The target is a PaaI family thioesterase from Halobacillus.

Target sequence: MRSSSSFFAHIGFNKQIDENGRLVLNLPITKELLTETGDIPTGLFSTMLDIIIGSTIAEEVQQSTSTLSLNLHYFNLKNLGPYTSTASITYRDNKIITGEGIIRNTHGEIAAKAAGTFKILSPATEGR

Starting minibinder sequence: SSEIEEYFLRSGSNLAGLWMFYFGALIELKKKGDKEKTKKILEEILKVAKKYLPNNPQGQFLIKEIEEALKKIN

Predicted structure:
């Protein structure tokens, strides 16, 4: 059976918790993920930001989330890996939470960022 | 339904999951060269994206990327 955790590791994503308890998403980036010109595909950064924001929210609320919207800004698509990403919650109202995330390159510079709106999913919806 | 569709629905219909299948398929193509396996995976992702995310702008972008990848394989 194929799962997202299998593809997660295959792509090279790695989650860790830093010394302050904050979730960090790492991507050591490999040449198989690069465009023909050797750049980062925008879909890769958008995926990374979606994961880090969504996971940060899910960890806070202890429930699954679904992305409602994601606004993305790409600052540098040259391959300057490895990459790290973190996120924070910016607003919470019942089942709707917003967050923002950043991706930093190997030099600590911001390569991309996003702001997103997420819906908290009820376990009862899946268990019906 | 396919394994990709079932995973997509079980995971809360997350677009990031579809992107992960997409990148996983492209890595396998570059490493092993199995065009037929990659084509099948991309076509399945495409079906799921068109079925559930036809009006989602990020879903539309993924659809475009898959269609371009399929053209290069064919």

All structures and all gains or losses in binding described here are computed predictions, and none has been checked by experiment.

## Variant 1

The binder receives phenylalanine in place of Met20, a helix 2 residue that rests against target Phe8, Ile11 and Ile51. Predicted binding is greatly reduced, and the starting design remains the running best. No reliable bound arrangement emerges, possibly because a rigid aromatic ring cannot fit this hydrophobic patch as flexible methionine does.

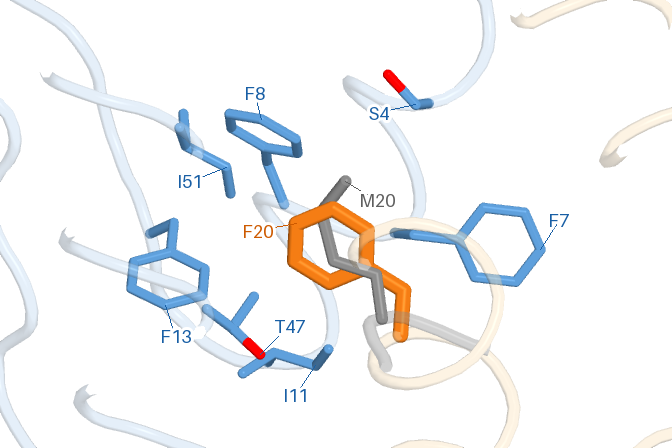
Phenylalanine (orange) in place of binder Met20 (gray), with target residues in blue, including Phe8, Ile11 and Ile51. Only one of the repeated predictions is pictured each time, with dashes for its possible hydrogen bonds; only those that persist from model to model count as bonds in the text.

## Variant 2

This variant has leucine in place of Ala16, which meets target Thr47 and Asp50 from helix 2, and histidine in place of Lys72, which forms a salt bridge from helix 4 to target Glu36. Computed binding goes down sharply, and both are discarded. The complex cannot be modelled with confidence. Crowding by leucine and loss of the charge pair are both plausible causes.

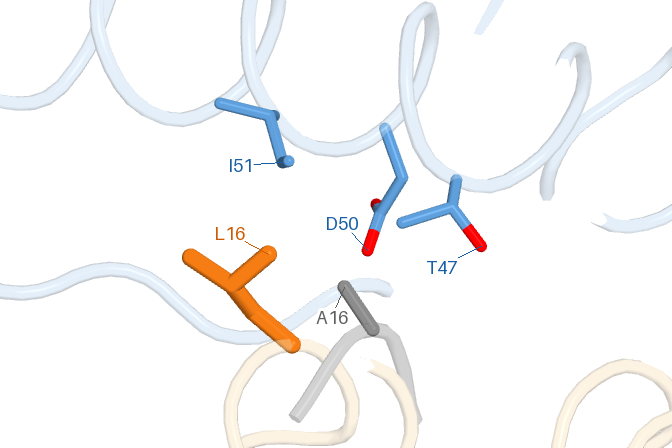
Leucine in place of binder Ala16, beside target Thr47, Asp50 and Ile51.

## Variant 3

Binder helix 3 takes glutamate in place of Lys37, which has no persistent contact with the target. The substitution is expected to enhance affinity, and this variant becomes the running best. Glu37 also stays off the interface. Elsewhere, binder Met20 trades target Ile51 for Phe13 and Thr47, and binder Tyr7 loses its hydrogen bond to target Ser4. These shifts do not clearly explain the gain, and the charge reversal may act indirectly.

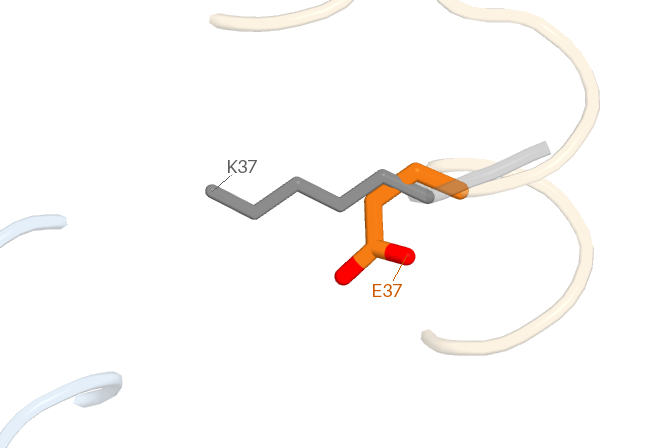
Glutamate in place of binder Lys37, with no target residue near enough to show.

## Variant 4

Phenylalanine in place of Met20 is tried on the Glu37 background, where the methionine touches target Phe8, Ile11, Phe13 and Thr47. The variant underperforms by a wide margin in silico and is dropped. Again no dependable complex is obtained, suggesting that the ring is a poor fit in either background.

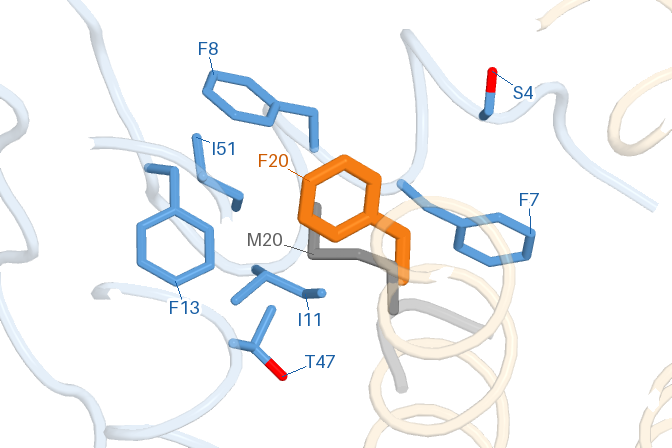
Phenylalanine in place of binder Met20, near target Phe8, Ile11, Phe13 and Thr47.

## Variant 5

Glutamate in place of Tyr7, in helix 1, is paired with arginine in place of Lys30, in helix 2. The tyrosine lies against target Phe8, while the lysine leans on target Glu32 and hydrogen-bonds to the target backbone at Glu32 and Leu34. Predicted binding is improved, and both substitutions enter the running best.

Arg30 reproduces the lysine's contacts, Glu7 makes no lasting ones, and binder Met20 returns from target Phe13 and Thr47 to Ile51. Removing the tyrosine might let neighboring side chains settle differently, but neither substitution is tested alone.

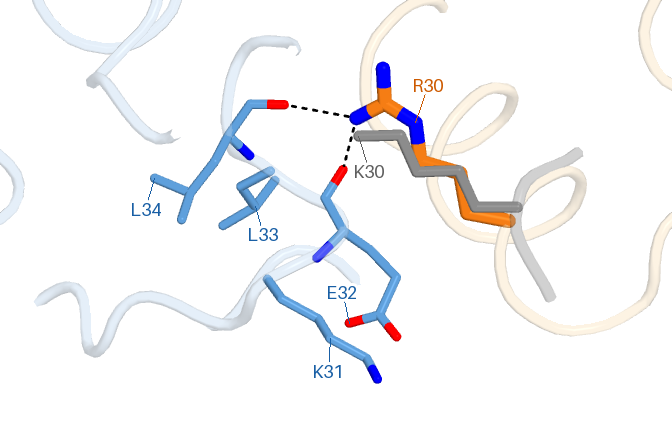
Arginine in place of binder Lys30, alongside target Lys31, Glu32, Leu33 and Leu34.

## Variant 6

Here the binder has isoleucine in place of Met20, which contacts target Phe8, Ile11 and Ile51, and lysine in place of Arg30, which bonds to the target backbone at Glu32 and Leu34. Computed binding goes up, making this the running best.

Ile20 keeps the methionine's partners and adds target Phe7, and the restored Lys30 holds the same backbone bonds. Binder Glu7 and Glu28 also settle against target Ser4 and His10, respectively. A compact, branched side chain probably suits the hydrophobic patch, although the change at position 30 may contribute.

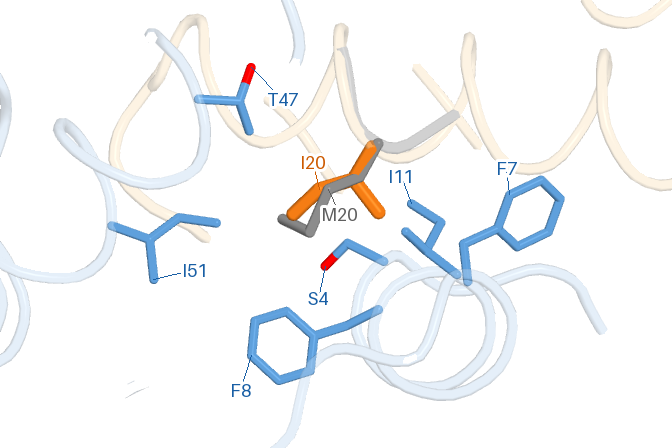
Isoleucine in place of binder Met20, among target Phe7, Phe8, Ile11 and Ile51.

## Variant 7

Isoleucine in place of Phe8, a binder helix 1 residue without a stable target partner, accompanies arginine in place of Lys30, which engages target Glu32 and Leu34. Predicted binding is essentially unchanged, so the running best stands.

Ile8 stays off the target, and Arg30 behaves like lysine. Binder Gly12 switches its hydrogen bond from target Ser66 to the Thr67 backbone, while binder Asn14 loses its bonds to the target backbone at Thr65 and Thr67. Binder Glu7 gains contact with target Ser3 and a bond to the Ser4 backbone. These gains and losses may cancel.

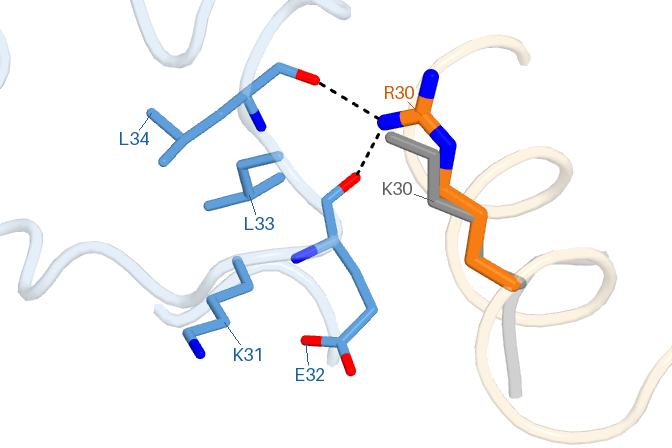
Arginine in place of binder Lys30, facing the target segment from Lys31 to Leu34.

## Variant 8

Arginine in place of Lys30, the partner of target Glu32 and Leu34, now comes with valine in place of Ile41, a helix 3 residue that makes no regular target contact. The variant performs about as well as the running best in silico and is not adopted. Arg30 preserves the contacts and Val41 adds none. Either basic side chain appears able to donate hydrogen bonds to this stretch of backbone.

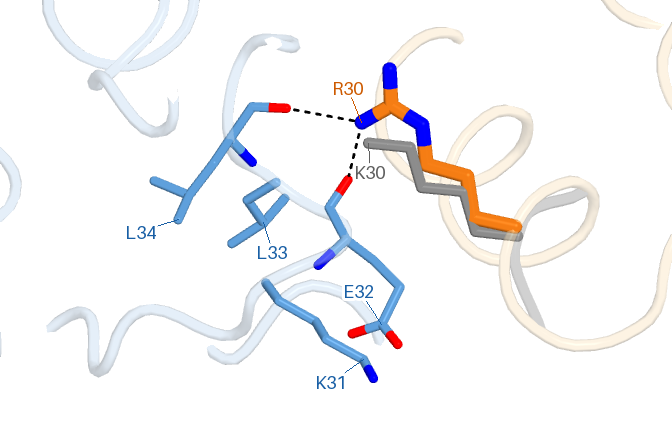
Arginine in place of binder Lys30, with target Glu32, Leu34 and their neighbors.

## Variant 9

Helix 2 carries valine in place of Ile27, which sits against target His10, Ile11, Glu32 and Leu33. Computed binding holds roughly level, and Ile27 is retained. The shorter valine no longer reaches target Ile11 but keeps the other contacts, which seem sufficient.

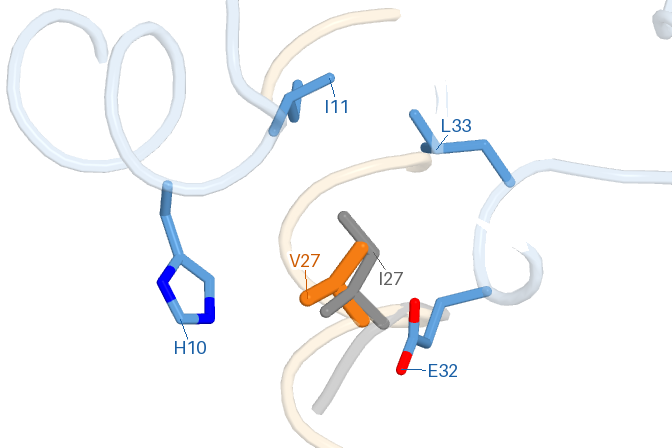
Valine in place of binder Ile27, next to target His10, Ile11, Glu32 and Leu33.

## Variant 10

The substitutions are phenylalanine in place of Ile20, which nestles among target Phe7, Phe8, Ile11 and Ile51, and lysine in place of Glu44, a helix 3 residue with no consistent target contact. Together they are expected to reduce affinity greatly, and neither is kept.

Phe20 additionally reaches target Ser4, Phe13 and Thr47, and binder Ile4, Phe21 and Ile41 meet target Met1. However, binder Gly12 and Asn14 lose their hydrogen bonds to the target strand from Thr65 to Thr67. The ring may gain its contacts at the cost of displacing that binder loop, though Lys44 could also be harmful.

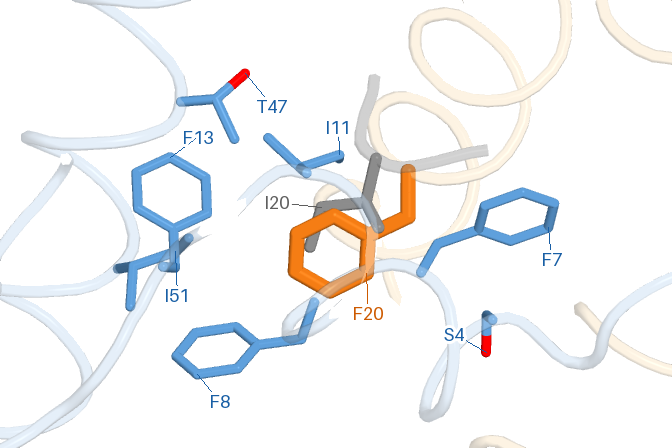
Phenylalanine in place of binder Ile20, near target Phe7, Phe8, Ile11, Phe13 and Ile51.

## Variant 11

The sole substitution is tyrosine in place of Glu44, which lacks a regular partner on the target. Predicted binding falls steeply, and the running best is unaltered. Tyr44 lies against target Met1, a contact that does not explain the loss. Since variant 10 also removes Glu44, the glutamate may matter indirectly, through charge or helix stability.

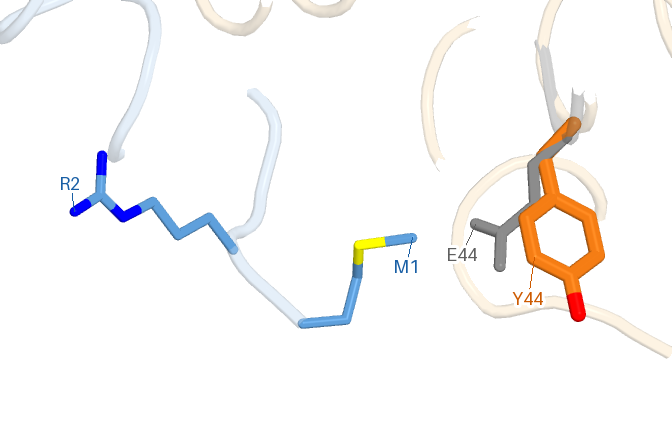
Tyrosine in place of binder Glu44, beside target Met1 and Arg2.

## Variant 12

Phenylalanine in place of Ile20 is combined with valine in place of Ile41. Only Ile20 engages the target, at Phe7, Phe8, Ile11 and Ile51. In silico the pair underperforms severely and is set aside. No trustworthy binding geometry is found. Phe20 is the likely cause, because Val41 is tolerated in variant 8 and every variant with this ring fares poorly.

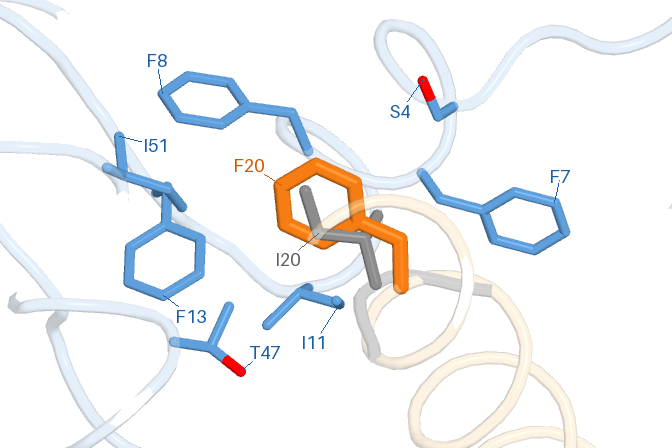
Phenylalanine in place of binder Ile20, with target residues including Phe7, Phe8, Ile11 and Ile51.

## Variant 13

This variant puts arginine in place of Ala25, a helix 2 residue that only grazes target Phe7. Little change in affinity is expected, and alanine stays. Arg25 likewise just brushes Phe7, suggesting a peripheral position where a long, charged side chain can extend into solvent.

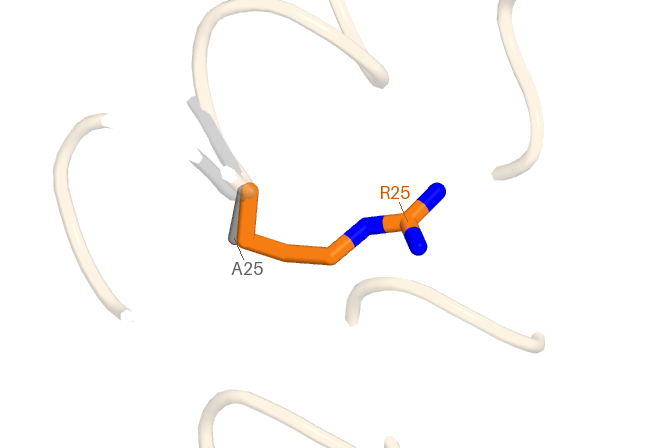
Arginine in place of binder Ala25, with no target residue close enough to be drawn.

## Variant 14

The binder takes threonine in place of Glu28, which lies against and hydrogen-bonds to target His10 from helix 2, and tyrosine in place of Glu65, a helix 4 residue without sustained target contact. Computed binding goes down, and the variant is not carried forward.

Thr28 keeps the hydrogen bond but loses the packing, while Tyr65 skims target Pro41 and Thr42. Either poorer coverage of His10 or trading a surface charge for a scarcely engaged ring could be responsible.

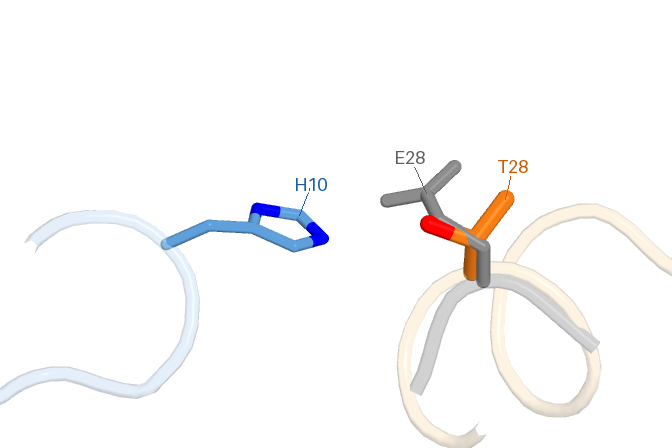
Threonine in place of binder Glu28, opposite target His10.

## Variant 15

Valine in place of Ile27, which touches target His10, Ile11, Glu32 and Leu33, joins tyrosine in place of Glu65, which has no fixed target partner. Predicted binding is reduced, leaving the running best as it is. Val27 again loses target Ile11, and Tyr65 makes only glancing contact with target Pro41, Thr42 and Gly43. Valine alone is neutral in variant 9, so suspicion falls on Tyr65, which variant 14 shares.

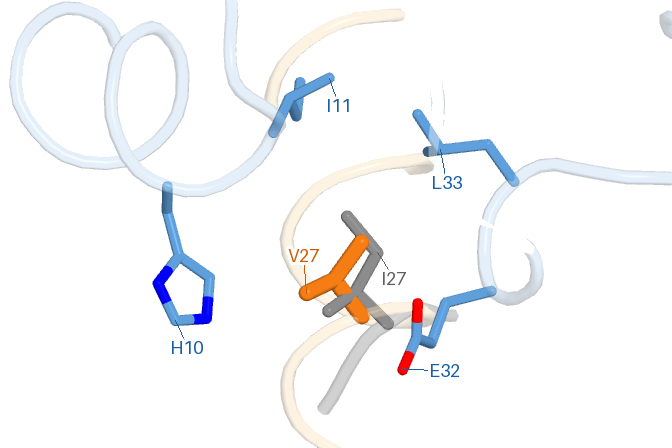
Valine in place of binder Ile27, shown with target His10, Ile11, Glu32 and Leu33.

## Variant 16

Helix 2 receives methionine in place of Phe23, whose ring contacts target Ile11, Leu33, Pro41, Gly43 and Leu44. A large drop in computed binding follows, and Phe23 is retained.

Met23 reaches only target Ile11 and Leu44. Binder Ile20 and Glu28 lose their packing with target Ile51 and His10, and binder Asn14 loses its bond to target Thr65. New contacts from binder Ile4 to target Met1 and from binder Lys31 to target His10 apparently do not compensate. This pocket seems to need the breadth of an aromatic ring.

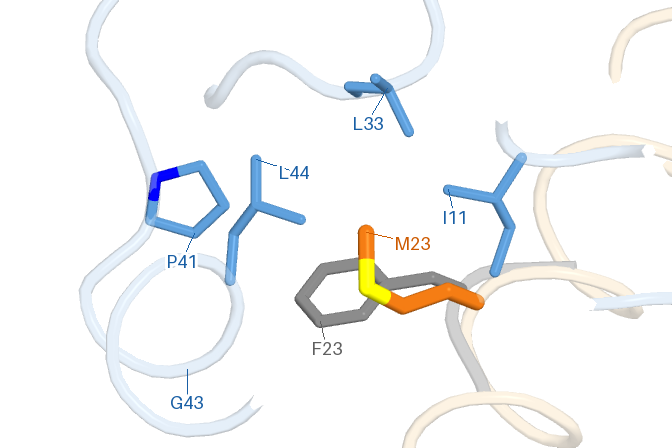
Methionine in place of binder Phe23, among target Ile11, Leu33, Pro41, Gly43 and Leu44.

## Variant 17

Isoleucine in place of Gly12, a loop residue whose backbone bonds to target Ser66, comes with arginine in place of Phe21, which covers target Ser3, Ser4 and Phe7 from helix 2. The variant is expected to reduce affinity sharply and is rejected.

The binder shifts on the target. Ile12 loses the hydrogen bond and only skirts target Ser64 and Thr65, while Arg21 keeps target Ser4 and Phe7. Binder Asn14 lets go of the target strand, and binder Glu28 loses its packing with target His10. The loop may need glycine's flexibility, or arginine may be a poor partner for Phe7, and the two effects cannot be separated.

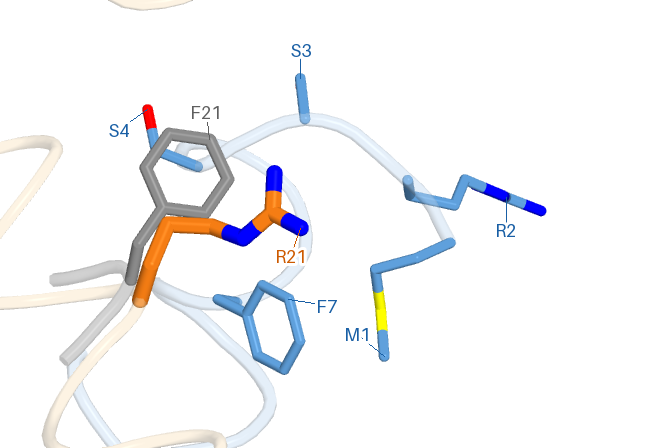
Arginine in place of binder Phe21, near target Met1, Arg2, Ser3, Ser4 and Phe7.

## Resulting design and target preferences

The best design overall is variant 6, which far outperforms the starting design in silico. It carries glutamate in place of Tyr7, isoleucine in place of Met20 and glutamate in place of Lys37.

Final sequence: SSEIEEEFLRSGSNLAGLWIFYFGALIELKKKGDKEETKKILEEILKVAKKYLPNNPQGQFLIKEIEEALKKIN

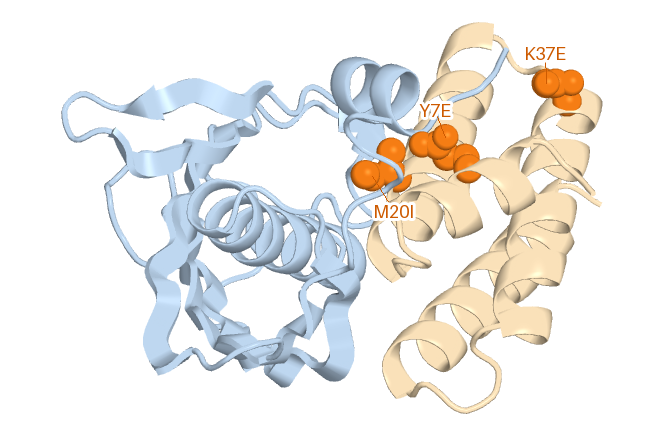
The final complex, with the target in pale blue, the binder in pale orange and side chains that differ from the start as orange spheres.

The predictions favor an interface carried by the hydrophobic face of binder helix 2, with each side chain shaped to its site. Position 20 suits an aliphatic residue such as isoleucine against target Phe7, Phe8, Ile11 and Ile51, whereas position 23 prefers phenylalanine in the pocket around target Leu33, Pro41 and Leu44. Position 27 accepts isoleucine or valine. Binder Ala16, Trp19 and Phe21 complete this face, although none is varied alone.

Around this core, the favored designs keep polar contacts. Lysine or arginine at position 30 bonds to the target backbone at Glu32 and Leu34, binder Glu28 meets target His10, and binder Lys72 pairs with target Glu36. In the best design, Glu7 also bonds to target Ser4, and the loop bearing Gly12 and Asn14 holds the target strand from Thr65 to Thr67. Away from the interface, the predictions favor glutamate at binder positions 37 and 44, and probably at 65.

They disfavor phenylalanine at binder position 20, methionine at 23 and tyrosine at 44. Less certainly, because these come only from paired substitutions, they also disfavor tyrosine at 65, added bulk at 12 or 16, and arginine at 21.